The target is a YqcC-like domain-containing protein from Gammaproteobacteria.

Target sequence: MTKRTQLAGLLDDLQTELDQQGLWESMPPAPSAFDSQTPFFADTMAFTQWLQWVFIARFRAILDAQHPLPGQCDVAPMAEEALKEMDQETTQIIALLKQFDDHF

Starting minibinder sequence: MWEEILEFGVNAGLFSEEEKEKGRKFIENLKNSPEYREIYEEGEKEYKELAKSGKPTKEELKRLFARIPIRYRKLVKKRRRQ

Predicted structure:
Amino acid sequence: MTKRTQLAGLLDDLQTELDQQGLWESMPPAPSAFDSQTPFFADTMAFTQWLQWVFIARFRAILDAQHPLPGQCDVAPMAEEALKEMDQETTQIIALLKQFDDHF
Amino acid sequence: MWEEILEFGVNAGLFSEEEKEKGRKFIENLKNSPEYREIYEEGEKEYKELAKSGKPTKEELKRLFARIPIRYRKLVKKRRRQ
């Protein structure tokens, strides 16, 4: 499988896992939430909202348009810290993000 | 210290190289905002502890940087309740 095909599959698996854990939203945040100037849009989004509406959406747009991939991606450390205290099972989300990071 | 942390932020997908300046502004805002300065000071304290025995490892810097926006969000949520 190509790098791009593998990344697309990981994004699909990530969506499936977020959905299974009840973390995938059907309605986007307000447009103003996307104007954040903070890392991970921390003032306007939960980390799982940032994963769905910024991280996954951004990479899907890159892959769909066949644009160059960014040179680096290392989101798993943030996920480990941000998801530490959640009631949901987050082990698979973190594992998928680690696999995603390994491609970069 | 903050240059190393900003470079980690680029590597973690937080900032592009073009977005490093936004990261500097975010850090400066924490330092200059009385309500968020505590987060800046905690980051400095954590870096000093890591650096006591030599250069912090990449893994230590990744974890230190990850805690900053998490703490920021916790304070933002807390203040919105009041």

All structures and outcomes described here are computed predictions that have not been checked by experiment.

## Variant 1: F26->Y

Binder F26, in helix 2, has no assignable contacts because the starting design cannot be placed reliably on the target. The swap to tyrosine ranks worse. Placement remains uncertain, so contacts offer no explanation.

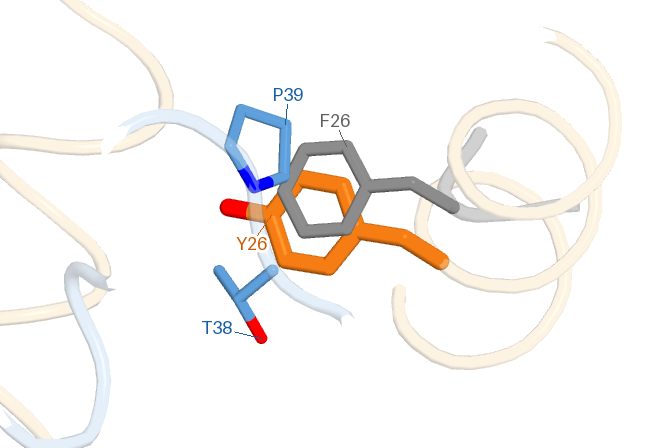
F26->Y near target T38 and P39, with the old side chain in gray, the new one in orange and target residues in blue. In every panel, a dashed line is a polar contact in that particular model; a bond that most other predictions lack is treated as absent in the text.

## Variant 2: R63->N

Asparagine replaces binder R63 in helix 4, whose partners are likewise undefined. The swap is expected to hurt. No dependable binding mode emerges to suggest why, and the starting design remains the parent.

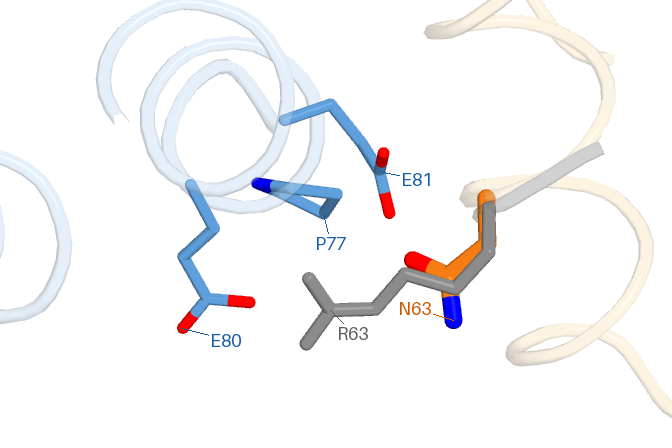
R63->N beside target P77, E80 and E81.

## Variant 3: A12->S

Binder A12, a loop residue with no established contacts, gains a hydroxyl. The variant comes out ahead in the prediction and becomes the parent. The binder now adopts a defined position, but S12 only grazes target Q72, too little to explain the gain.

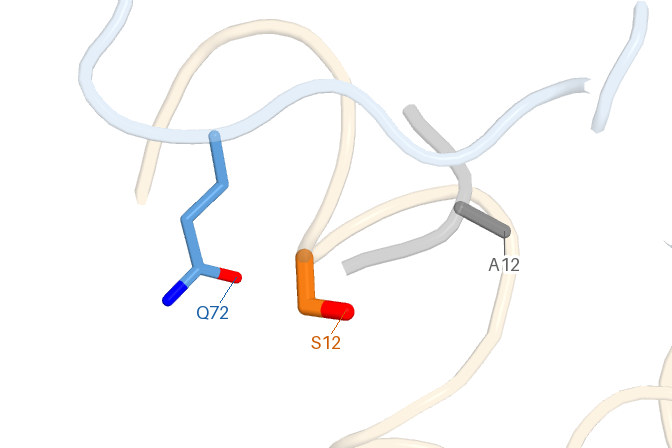
A12->S near target Q72, with the two binders superimposed.

## Variant 4: K22->E and R73->M

Binder K22, in helix 2, rests against target Q37. Binder R73, in helix 4, contacts target A42, M45 and A46 and hydrogen-bonds to the backbone of the first two. Computed binding goes down sharply. The complex is no longer well defined, possibly because methionine cannot donate those hydrogen bonds, although either swap could be responsible.

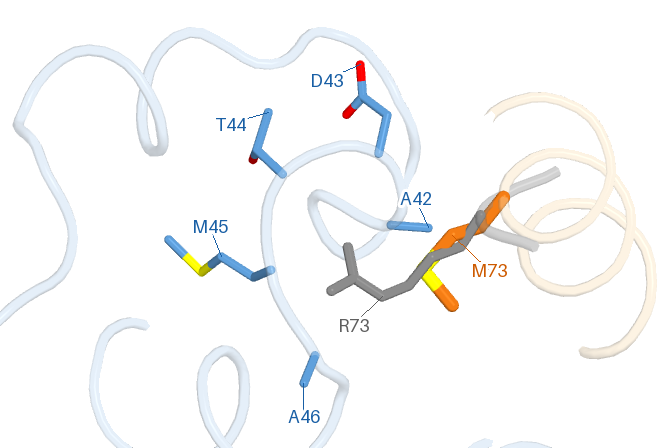
R73->M beside target residues A42 through A46.

## Variant 5: F65->M and I70->D

Both swaps lie in binder helix 4, where F65 touches target P39 and I70 meets target M78, E81 and A82. The pair is predicted to be strongly deleterious, and the binder loses its reliable placement. Aspartate probably suits neither nonpolar M78 nor acidic E81, but its effect cannot be separated from the loss of the F65 ring.

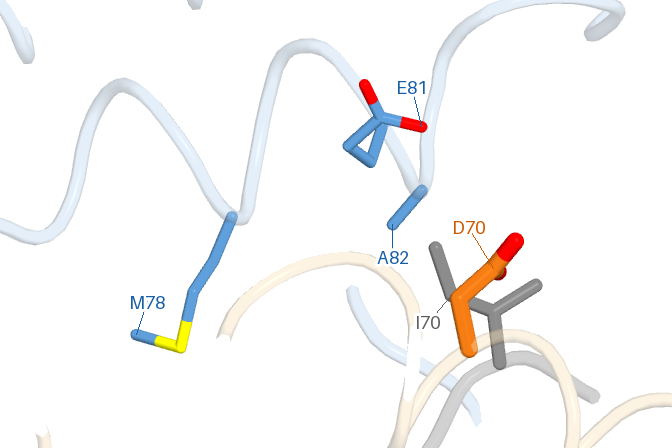
I70->D beside target M78, E81 and A82.

## Variant 6: V10->L

Binder V10, in helix 1, lies against target F40. With leucine here, the design ranks far better and becomes the parent. L10 itself has no persistent target contact. However, binder N11 and S12 gain backbone hydrogen bonds to target Q72 and D74, respectively, and binder F15 reaches target P39, while helix 4 gives up some contacts with target P77 and M78. The benefit may be indirect, with leucine repositioning the adjacent binder loop.

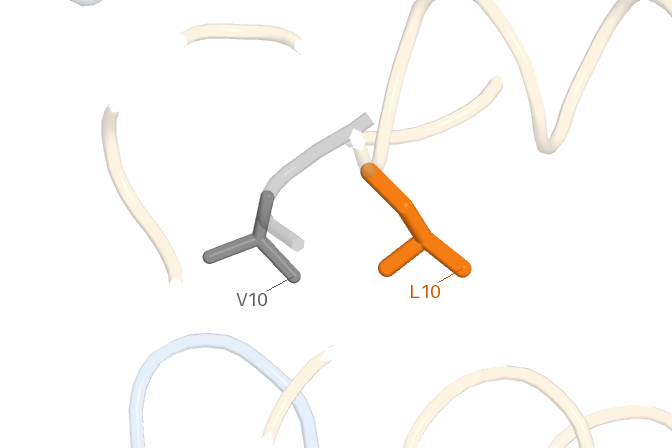
V10->L with the two binders superimposed and no target residue near enough to draw.

## Variant 7: E19->W and R63->Y

Binder E19, in helix 2, touches target F41 and forms a salt bridge with target R58. Binder R63 lies along target P77 and pairs with target E80 and E81. The variant comes out behind in the prediction. W19 meets target Q37, T38 and P39, while Y63 keeps the arginine's neighbours and hydrogen-bonds to E80. The new contacts apparently fail to repay the lost salt bridges, though each swap's share is unknown.

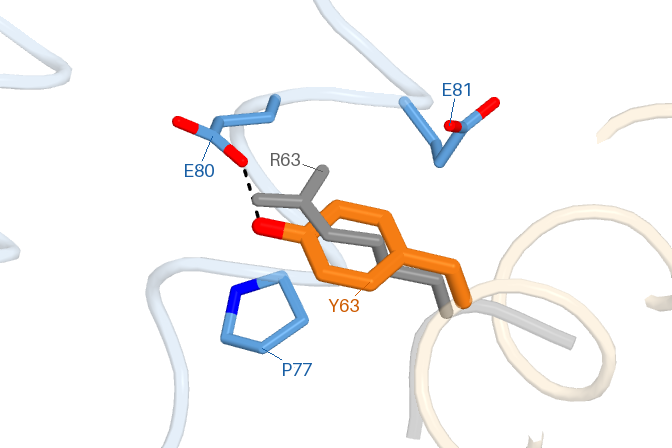
R63->Y beside target P77, E80 and E81.

## Variant 8: R73->M

This swap alone replaces the binder arginine that hydrogen-bonds to the backbone of target A42 and M45 and touches A46. Computed binding goes down. M73 retains only a contact with A42, and binder Y72 parts from target D43. Methionine is long and flexible, but this target loop seems to need hydrogen-bond donors as well.

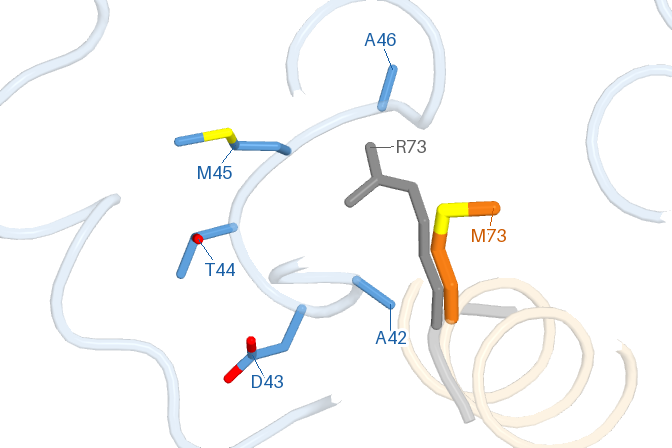
R73->M with target A42, D43, T44, M45 and A46.

## Variant 9: L14->F

Binder loop residue L14 nestles among target W50, F55, V75 and M78. Phenylalanine here is expected to hurt. The ring keeps F55 but trades the other partners for target R58 and F59, and binder F15 loses target P39 amid other shifts. A larger, flat side chain probably fits this hydrophobic pocket less well than branched leucine.

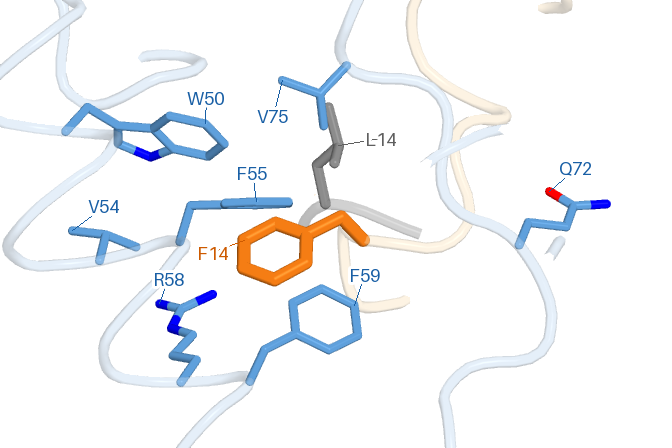
L14->F among target W50, V54, F55, R58, F59, Q72 and V75.

## Variant 10: A66->F and R80->E

In binder helix 4, A66 contacts target M78 and E81, while R80 only brushes target D43. The pair is predicted to be beneficial, and both swaps enter the parent. F66 spans target F40, P77 and M78, whereas the new glutamate has no lasting partner. Binder L14 also gains target F40 and D74, and binder I70 regains target M78. Fuller hydrophobic packing is a plausible cause, but the two swaps are not separated.

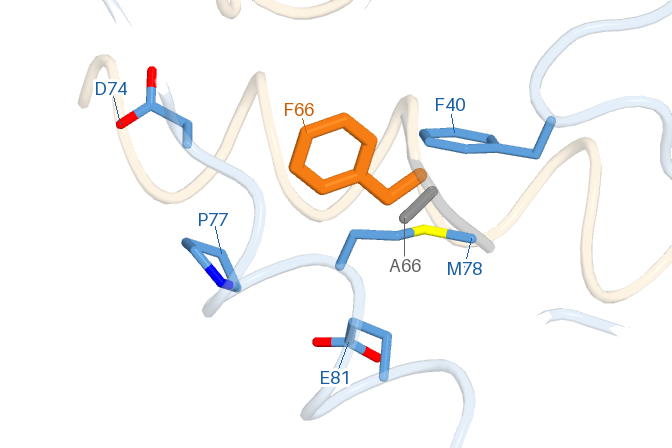
A66->F among target F40, D74, P77, M78 and E81.

## Variant 11: F66->E

Glutamate replaces the binder ring that covers target F40, P77 and M78. The variant ranks far worse, and its position on the target becomes uncertain. The likely cost is twofold: nonpolar packing is removed, and a negative charge arrives near acidic target D74 and E81.

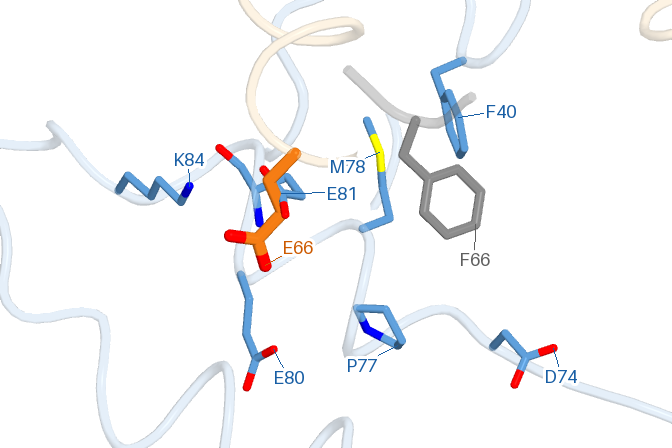
F66->E with the two designs superimposed, near target F40, D74, P77, M78 and E81.

## Variant 12: E19->F

In the current parent, binder E19 interacts with the target only through its salt bridge to R58. Computed binding goes down steeply with phenylalanine. F19 settles against target P39 instead, much as tryptophan does in variant 7. Both results suggest that the charge pair is worth more here than an aromatic contact.

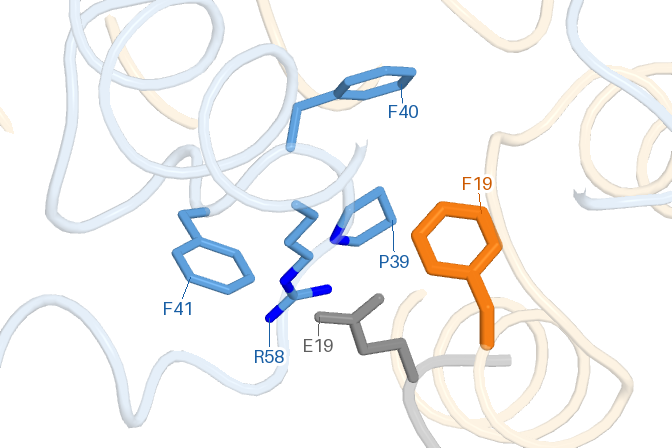
E19->F near target P39, F40, F41 and R58.

## Variant 13: R73->K

Lysine preserves the charge of binder R73, which engages target A42, M45 and A46. The variant comes out far behind in the prediction. K73 still touches A42 and bonds to the M45 backbone, but loses the A42 hydrogen bond and the packing against M45 and A46. Together with the methionine result, this suggests that the loop favors arginine's broad guanidinium group, which can donate to several backbone carbonyls at once.

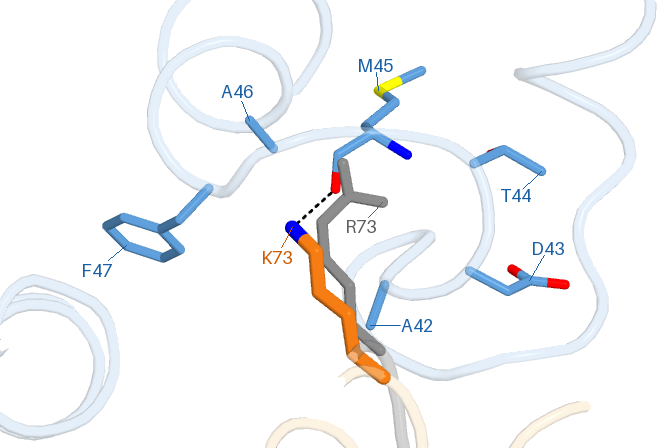
R73->K beside target residues A42 through F47.

## Variant 14: K62->N and R67->H

Binder K62 and R67, both in helix 4, form salt bridges with target D74 and E81, respectively. Replacing both is expected to hurt greatly. No trustworthy arrangement of the complex remains. The shorter, largely uncharged side chains presumably complement this acidic surface poorly, although neither swap can be singled out.

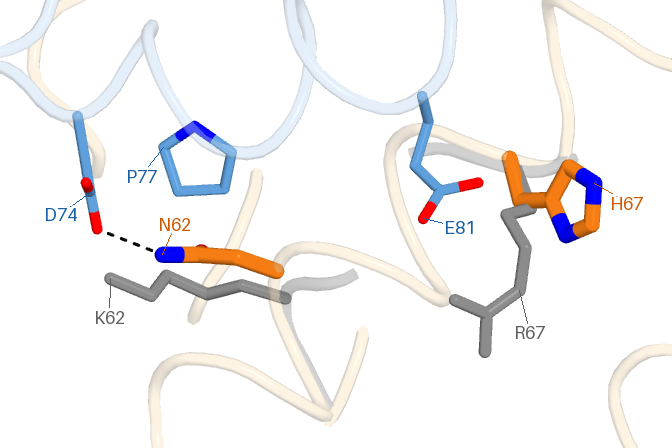
K62->N and R67->H near target D74, P77 and E81.

## Variant 15: N11->I

Binder loop residue N11 hydrogen-bonds through its backbone to target Q72. Isoleucine is predicted to be highly deleterious. I11 touches Q72 without that bond, binder L14 loses target F40, D74 and V75, and binder R67 approaches the like-charged target K84. A beta-branched residue may disfavor the loop shape that asparagine allows, displacing its neighbours.

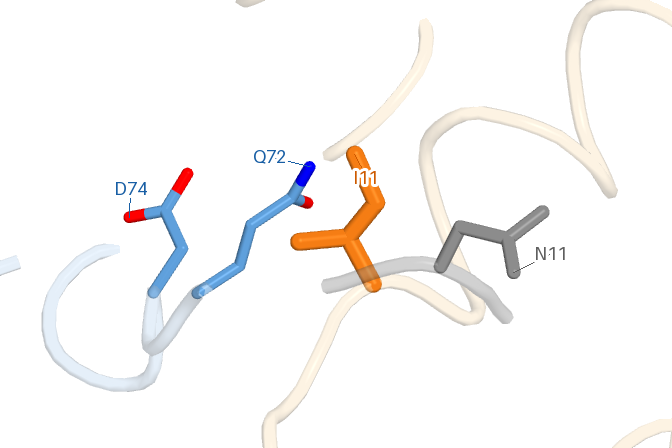
N11->I beside target Q72 and D74.

## Variant 16: F26->V and F66->W

Binder F26 rests on target T38 and P39, and binder F66 on target F40, P77 and M78. The variant ranks much worse. V26 keeps only P39, while W66 adds target E81 to the existing partners. Binder L14, F15 and R63 lose contact with target D74, P39 and P77, respectively. Too little bulk at position 26, crowding at 66, or both could account for the drop.

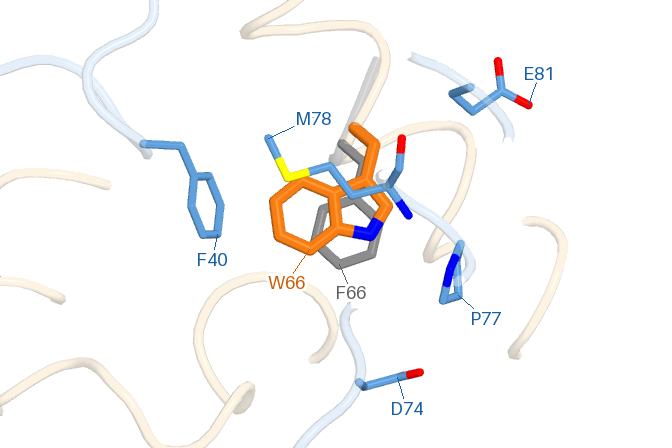
F66->W among target F40, D74, P77, M78 and E81.

## Final design

The best design is variant 10, which carries V10->L, A12->S, A66->F and R80->E. It ranks far better than the start, and its interface is predicted with confidence.

Final sequence: MWEEILEFGLNSGLFSEEEKEKGRKFIENLKNSPEYREIYEEGEKEYKELAKSGKPTKEELKRLFFRIPIRYRKLVKKRERQ

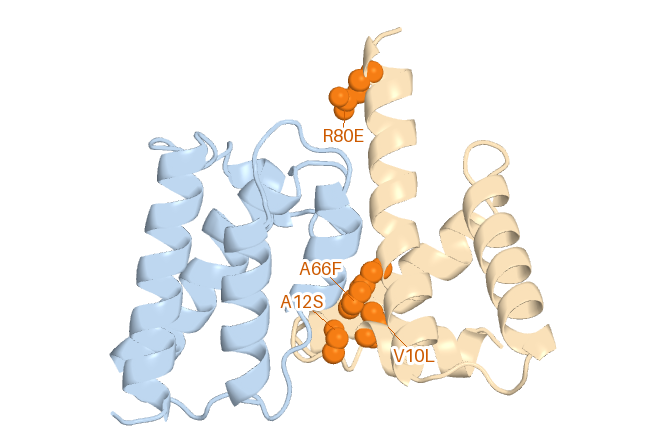
The final complex, with the target in pale blue, the binder in pale orange and side chains that differ from the start as orange spheres.

## What the target favors

The predictions favor a closely fitted hydrophobic centre. Binder L14 sits against target F40, W50, F55 and V75, while binder F66 and I70 together cover target P77, M78 and A82. Binder F15, F26, F65 and P69 surround target P39.

Around this centre, they favor complementary charges: an acid at binder position 19 for target R58, and long basic side chains at 62, 63 and 67 for target D74, E80 and E81. Support for the basic trio comes mainly from contacts and paired swaps. Binder position 73 prefers arginine, which bonds to the backbone of target A42 and M45. Leucine at 10, asparagine at 11 and serine at 12 appear to set the binder's loop backbone against target Q72 and D74.

The predictions argue against aromatic residues at binder positions 14 and 19, isoleucine at 11, lysine or methionine at 73, and an acid at 66 or, less certainly, at 70.